# Nanobody substitutions against a bacterial Fe-S oxidoreductase

Target, a bacterial Fe-S oxidoreductase (possibly a single domain): MKGDAAMRHDLDTLFAAIDQAFNSVRQTHPEEITCKKGCADCCQAVFDVSWAEAVNLQAHFQRLAPSVQKQIAKAAQEARQAWEQFRASGLDPAVARIRCPLLDGQGLCLCYEARPINCRTYGIPTVIDGKGHVCGLSGFEPGQAYPTVNLAALQQTLYDLSVQLAGKEKGGRRWPIALVILDDRVTTEKHNAKAQRQHTEIKG

Starting nanobody: QVQLVESGGGLVQAGGSLRLSCAASGSDFPIIQMGWYRQAPGKQRELVAAINILGRIRYADSVKGRFTLSRDNAKNTVYLQMNSLKPEDTAVYYCNVSENGEYWGQGTQVTVSS

The predicted pose of the binder on its target:
């Protein structure tokens, strides 16, 4: 695949667009945005990513110092266990507050440059298919009219890119950040599955 | 606030061609997606073609191979070249822009006669 440099370019294009949207909202609503260094509220709420984001995160993780990688891997084991316990509780996944394994002890993201789109948009109003969201720590009031990022369109863009690069099975799934950290095979593709698919395809 | 100027609709015989144009102005945010939807009388509005910020184009199955979407980034303009038109393509065509919100044009009538 001519894909790694091209994928990074596509991700950079999308990330730059999000940063521009964030900055535009900051210029018009500076009092409502409360994001600052050390604020980690989004790091309790965002736990899975697209395949393209997963590959990008894994690449950044692998370039970190070995001691930092061990720290993150330990936190990822804890996050996975916490998620399993939460799922056993029967509570709505939307209320889950599980510490992101990439968060350090000072409230900073250890893979900040590789942040997924949900992390990048968390501090401003977003909408998915008509359903709005604002960060609970922000000054944005639910139900008020604000400049609002179309997160569904951004997620669709990443879905399409991920499917283009990895096929529908891998590219159409959400990937837990903890799994991306703990299992480096999560981003490897399945050539055997492609060969198997060719034998089992029934032409309509 | 984003303003959309649509043009290019009209009446054409089956098998003919039309080219629609939509220019977006007044945007201070990156445009995530631009494209065209259509609505025939008594039907719901449906996607025809859209191009996203990464340059990827999606087409409805019913128009694939006959319609071509293109974009001029310098002018924030998309064009829909509609070839081999059929009476079933008769509809009001709406420009759509996804930015920090959703914006819709006023609609342009395309009528394909038998």
């Amino acid at each position: 695949m001519k894909g790694d440099a091209a994928m990074r370019h596509d991700l950079d294009t999308l990330f730059a667009a999000i940063d521009q949207a964030f900055n535009s909202v900051r210029q018009t609503h500076p009092e409502e945005i409360t994001c600052k260094k050390g604020c980690a509220d989004c790091c309790q709420a965002v736990f899975d990513v697209s395949w393209a984001e997963a590959v990008n995160l894994q690449a950044h993780f692998q370039r970190l110092a070995p001691s930092v990688q061990k720290q993150i891997a330990k936190a990822a084991q804890e996050a996975r266990q916490a998620w399993e316990q939460f799922r056993a509780s029967g509570l709505d996944p939307a209320v889950a507050r599980i510490r992101c394994p990439l968060l350090d002890g000072q409230g900073l993201c250890l893979c900040y440059e590789a942040r997924p789109i949900n992390c990048r948009t968390y501090g401003i109003p977003t909408v998915i298919d008509g359903k709005g969201h604002v960060c609970g720590l922000s000054g944005f009031e639910p139900g008020q009219a604000y400049p609002t990022v179309n997160l569904a369109a951004l997620q669709q863009t990443l879905y399409d890119l991920s499917v283009q690069l990895a096929g529908k099975e891998k590219g159409g799934r959400r990937w837990p950040i903890a799994l991306v950290i703990l299992d480096d095979r999560v981003t490897t593709e399945k050539h055997n599955a492609k060969a198997q698919r060719q034998h089992t395809e029934i032409k309509g | 606030q984003v303003q959309l100027v649509e043009s290019g609709g009209g009446l054409v015989q089956a098998g003919g061609s039309l080219r629609l144009s939509c220019a977006a102005s007044g945007s201070d945010f990156p445009i995530i997606q631009m494209g065209w939807y259509r609505q025939a009388p008594g039907k719901q509005r449906e996607l025809v073609a859209a191009i996203n910020i990464l340059g990827r184009i999606r087409y409805a199955d019913s128009v694939k191979g006959r319609f071509t979407l293109s974009r001029d980034n310098a002018k924030n303009t998309v064009y829909l070249q509609m070839n081999s038109l059929k009476p079933e393509d008769t509809a009001v065509y709406y420009c759509n822009v996804s930015e920090n919100g959703e914006y819709w044009g006023q609609g342009t009538q395309v009528t394909v006669s038998s």

The site comprises two helical stretches of the target, Asp10 to Val25 and Ala153 to Gln164, and the Tyr146–Asn150 loop. Both chains are numbered sequentially, without an antibody numbering scheme. In the binder, CDR1 residues Phe29, Pro30 and Ile32 and CDR2 residues Leu54 and Arg56 meet the helices, while Asn100 and Glu102 of CDR3 hydrogen-bond to the loop.

Every structure and binding outcome here is computed; none is measured. Each mutant alters the binder and is compared with the working design, the best so far.

1. The binder with Pro30→Val and Ile32→Tyr is predicted to underperform the starting design. Pro30 rested on target Ala17 and Gln20, whereas valine only grazes the helix. Tyr32 keeps isoleucine's contacts with target Ala153 and Leu154 and bonds to the Asn150 backbone, but binder Glu102 loses its bond to that asparagine. The ring may be too bulky here.

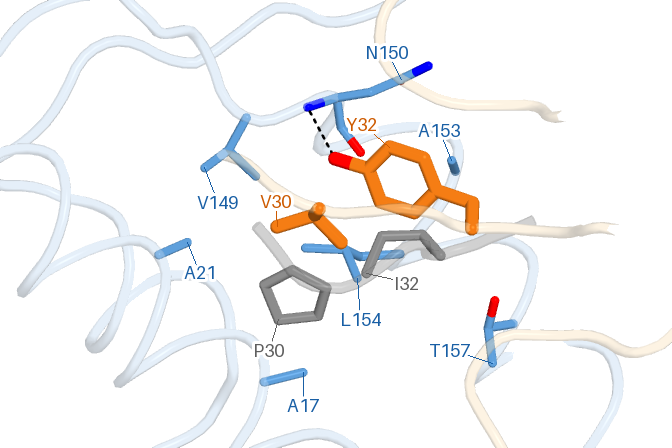
Ile32→Tyr and Pro30→Val near target Ala17, Ala21, Asn150 and Leu154, with old side chains gray, new ones orange and target residues blue. These views use one predicted model apiece and draw its polar contacts as dashes; only those that persist from model to model count as bonds in the text.

2. Introducing Ile53→Val, Leu54→Phe and Ser98→Thr is expected to lower affinity sharply. No reliable complex emerges. Ile53 and Ser98 had only marginal contacts, but Leu54 sat between the helices against target Asp10, Thr13, Thr157 and Leu161, where a rigid ring may not fit.

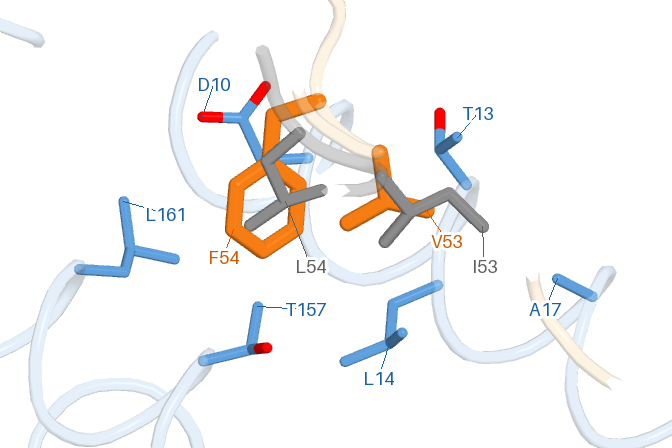
Leu54→Phe and Ile53→Val beside target Asp10, Thr13, Leu14, Thr157 and Leu161.

3. In our calculations, Phe29→Tyr with Leu54→Phe is predicted to weaken binding greatly. The binder again finds no dependable placement. Recurrence casts suspicion on Phe54, although tyrosine also adds a hydroxyl to a ring that lay against target Ala21 and Ser24.

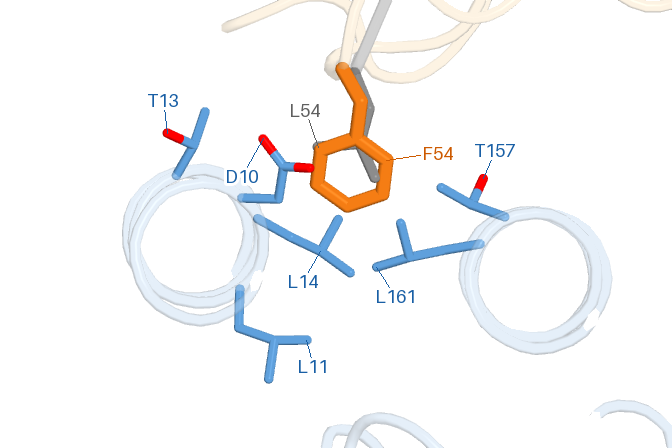
Leu54→Phe among target Asp10, Thr13, Thr157 and Leu161.

4. The Ser98→Lys, Glu102→Arg mutant should bind far less avidly than the working design. Its position on the target is unresolved. Both original CDR3 residues touched target Asn150, Glu102 through a hydrogen bond, and long, positively charged replacements may be hard to accommodate together.

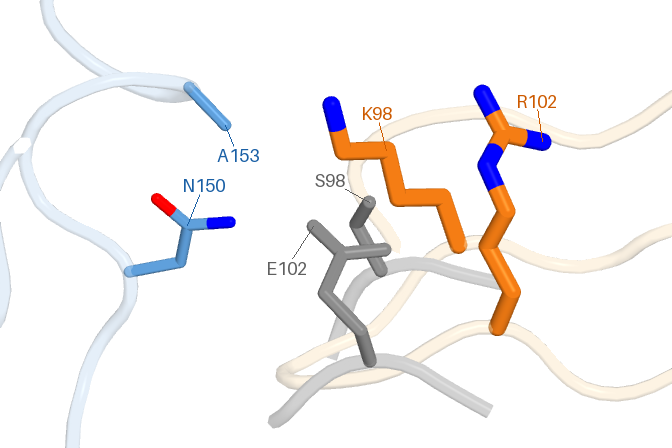
Ser98→Lys and Glu102→Arg near target Asn150 and Ala153.

5. The binder is altered by Pro30→Val, Ile53→Leu and Ser98→Asp. Its predicted grip is thereby loosened. Val30 adds target Ala21 to proline's partners, Leu53 settles against target Leu14, and Asp98 hydrogen-bonds to target Asn150. These apparent gains leave the result unexplained.

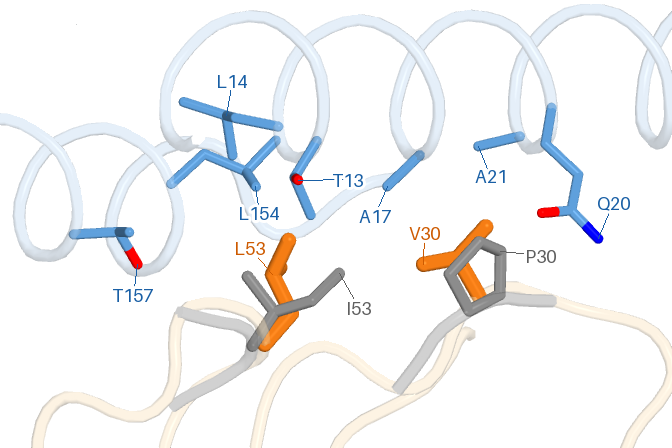
Pro30→Val and Ile53→Leu near target Leu14, Ala17, Gln20 and Ala21.

6. Binding under Ser98→Ala, Asn100→Ser and Gly101→Glu is predicted to be roughly preserved. Ala98 has no lasting contact, and Ser100 and Glu101 only brush the target. The backbone bond from binder position 100 to target Thr148 disappears, as does that from binder Glu102 to target Asn150, suggesting that neither is essential. The working design stays unchanged.

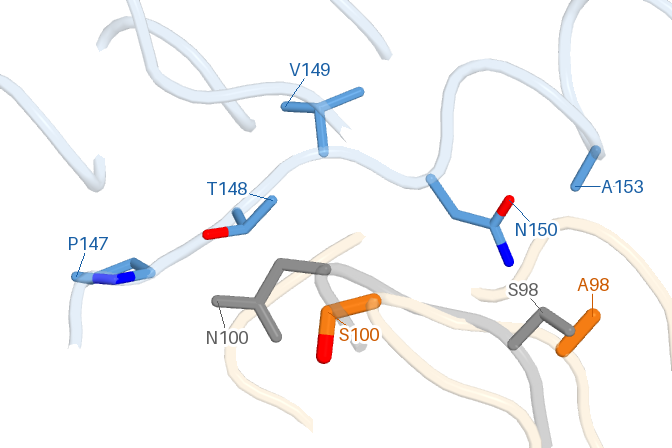
Asn100→Ser and Ser98→Ala beside target Thr148, Asn150 and Ala153.

7. The binder with Asp28→Leu, Gln33→Glu and Ile53→Leu is expected to underperform the working design. Leu28 gains a backbone bond to target Ser24, and Leu53 leans on target Leu14 and Ala17. Glu33, like glutamine, finds no regular partner, so its charge may go uncompensated. Leu53 has now twice added contact in a mutant predicted to be weaker.

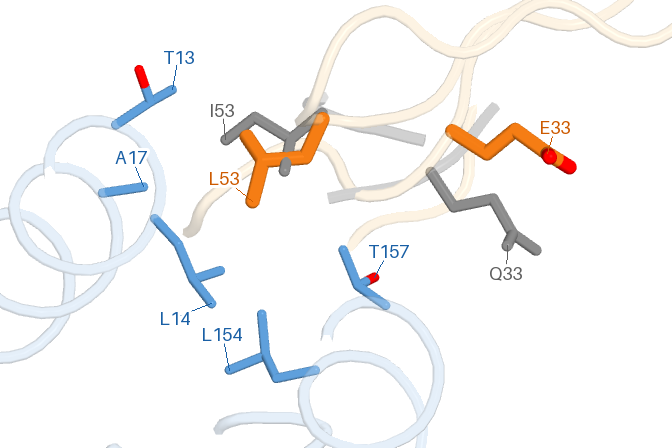
Ile53→Leu and Gln33→Glu with target Leu14, Ala17, Leu154 and Thr157.

8. Introducing Asn52→Gly, Arg58→Ser and Glu102→Gln lowers predicted affinity steeply. The model cannot place this binder with confidence. Asn52 and Arg58 both skimmed target Asp160, so shortening them may remove polar support and make CDR2 more flexible. Gln102 could in principle still bond to target Asn150.

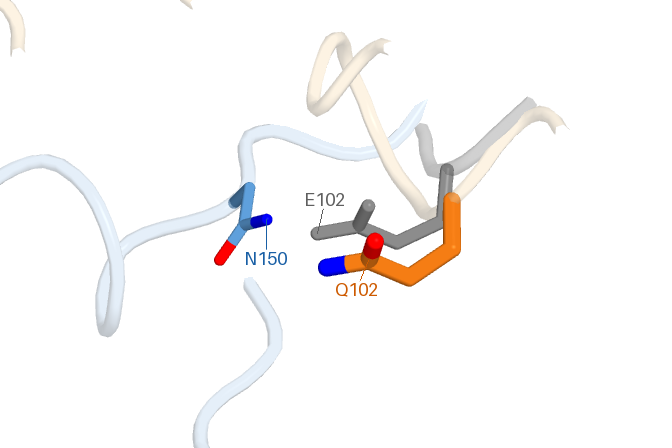
Glu102→Gln near target Asn150, with the mutant laid onto the working design's pose.

9. Asn52→His with Glu99→Leu is computed to weaken binding severely. No convincing complex forms. Asn52 lightly touched target Thr157 and Asp160, and Glu99 target Asn150; such faint contacts do little to explain the loss.

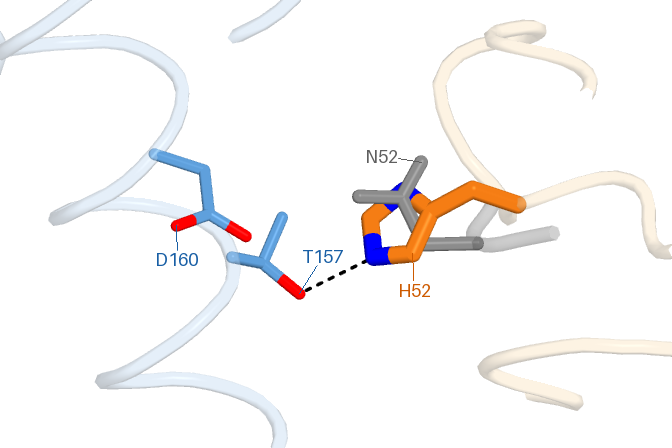
Asn52→His beside target Thr157 and Asp160.

10. The Ile32→Leu, Arg56→Tyr, Asn100→Pro mutant should bind less avidly than the working design. Leu32 keeps target Leu154 but loses Ala153. Tyr56 lies across target Asp160, Leu161 and Gln164 without arginine's hydrogen bond to Gln164. Pro100 meets target Ala21, and its backbone bonds to Asn150 instead of Thr148. Any of these rearrangements could carry the cost.

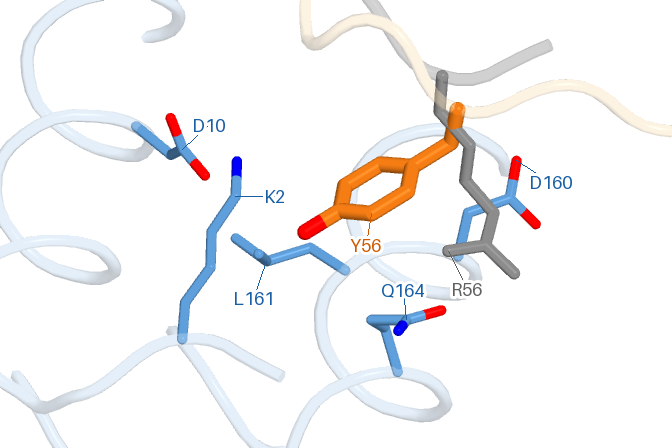
Arg56→Tyr near target Asp160, Leu161 and Gln164.

11. The binder is altered by Pro30→Val and Ile32→Asp. Its modelled grip is thereby greatly loosened. No trustworthy pose remains. Since earlier Val30 mutants still docked, the likelier cause is Asp32, which would bury a carboxylate against nonpolar target Ala153 and Leu154.

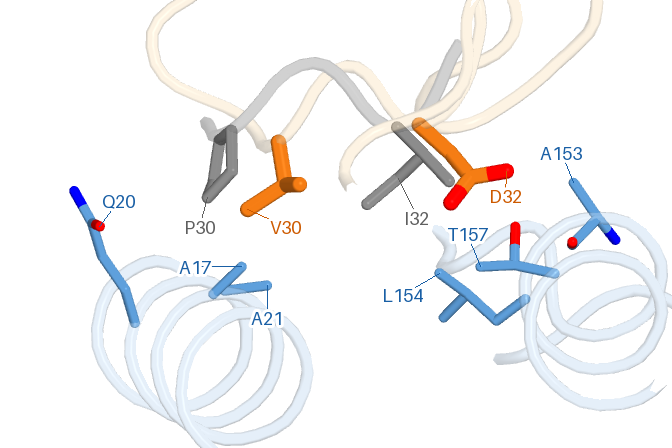
Ile32→Asp and Pro30→Val near target Ala17, Ala21, Ala153 and Leu154.

12. Binding under Phe29→Met, Asn52→His and Arg56→Tyr is predicted to be impaired. Met29 trades target Ala21 for Gln20, perhaps giving up useful hydrophobic contact. His52 rests on target Thr157 and bonds to Asp160, so histidine alone need not prevent docking. Tyr56 now bonds to target Gln164, but still lacks arginine's charge near the target's aspartates.

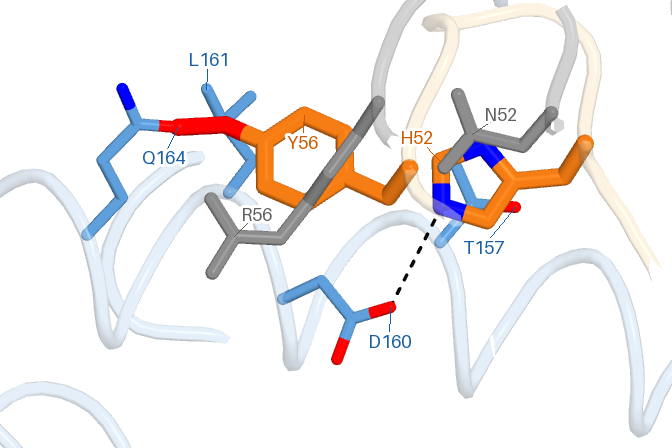
Arg56→Tyr and Asn52→His beside target Thr157, Asp160, Leu161 and Gln164.

13. The binder with Phe29→Leu and Gln33→Ile is predicted to outbind the working design, and replaces it. Leu29 keeps target Ala21 and exchanges Ser24 for Pro147, Thr148 and Val149, bridging helix and loop. Ile33 meets target Ala153, where glutamine had no stable contact. Binder Asp28 gains a backbone bond to target Ser24, while Glu102 releases target Asn150. Both aliphatic side chains plausibly suit this largely nonpolar surface, though their contributions cannot be separated.

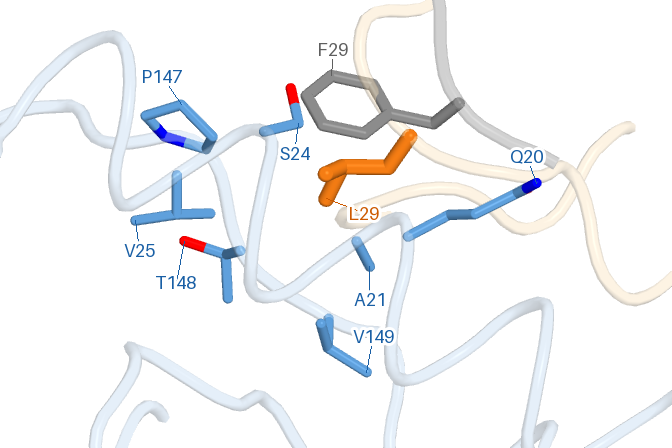
Phe29→Leu among target Ala21, Ser24, Pro147, Thr148 and Val149.

14. Introducing Asn52→Phe, Ile53→Leu and Arg56→Lys into this new working design is expected to lower affinity drastically. The complex becomes uncertain. Asn52 had rested on target Thr157, where phenylalanine may crowd the helix, and lysine offers fewer hydrogen-bond donors than Arg56, which lightly touched target Asp160 and Gln164. Leu53 permitted docking in earlier mutants.

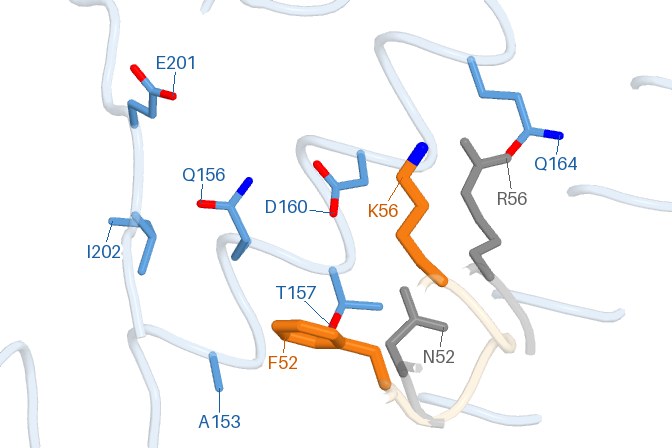
Arg56→Lys and Asn52→Phe near target Thr157, Asp160 and Gln164.

15. Asp28→Ile, Pro30→Val and Ser98→Asn together are predicted to strengthen binding greatly, and are carried forward. The binder shifts. Ile28 gives up the backbone bond to target Ser24 and grazes Thr148, Val30 keeps target Ala17 but not Ala21, and Asn98 has no persistent contact. The gains lie elsewhere: binder Ser27 and Leu29 form backbone bonds with target Thr148, and Ile53 settles on target Leu14. Meanwhile, binder Ile32, Ile33 and Asn100 lose their packing against target Leu154, Ala153 and Thr148, respectively. Replacing proline may free CDR1 to pair with the loop, but earlier Val30 mutants all fared worse, so any benefit probably depends on neighbouring substitutions.

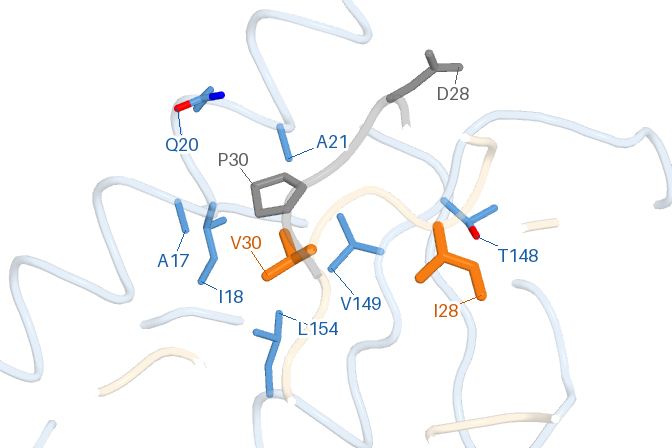
Pro30→Val and Asp28→Ile near target Ala17, Ala21, Thr148 and Val149.

This last mutant is the best overall, with a confidently modelled interface and much stronger predicted binding than the starting nanobody. It carries Asp28→Ile, Phe29→Leu, Pro30→Val, Gln33→Ile and Ser98→Asn.

Final sequence: QVQLVESGGGLVQAGGSLRLSCAASGSILVIIIMGWYRQAPGKQRELVAAINILGRIRYADSVKGRFTLSRDNAKNTVYLQMNSLKPEDTAVYYCNVNENGEYWGQGTQVTVSS

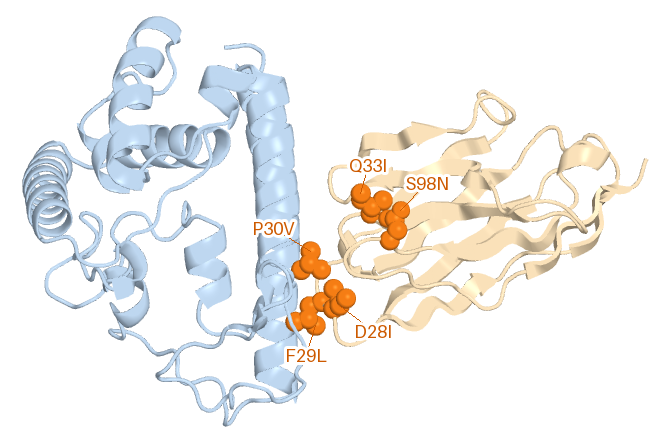
The final complex, with the target pale blue, the binder pale orange and side chains that differ from the start as orange spheres.

For this target, the predictions favor an aliphatic CDR1 paired with the loop. Binder Leu29 is central, lying between target Ala21 and Pro147–Val149 and, like Ser27, bonding backbone to backbone with Thr148. Binder Val30 and Ile32 cover target Ala17 and Ala153. In CDR2, the models favor keeping Ile53 against target Leu14, Leu54 against Asp10, Thr13 and Thr157, and Arg56, which finally forms a salt bridge with Asp10 and a hydrogen bond to Gln164. The backbone of binder framework residue Ala74 also bonds to target Gln20, while the original CDR3 hydrogen bonds appear dispensable.

With the caution that every substitution was tested in combination, the predictions disfavor charge at binder position 32, aromatic rings at 32, 54 or 56, leucine at 53, replacement of Asn52, and paired positive charges at 98 and 102. Additional contacts alone are a poor guide to predicted affinity here.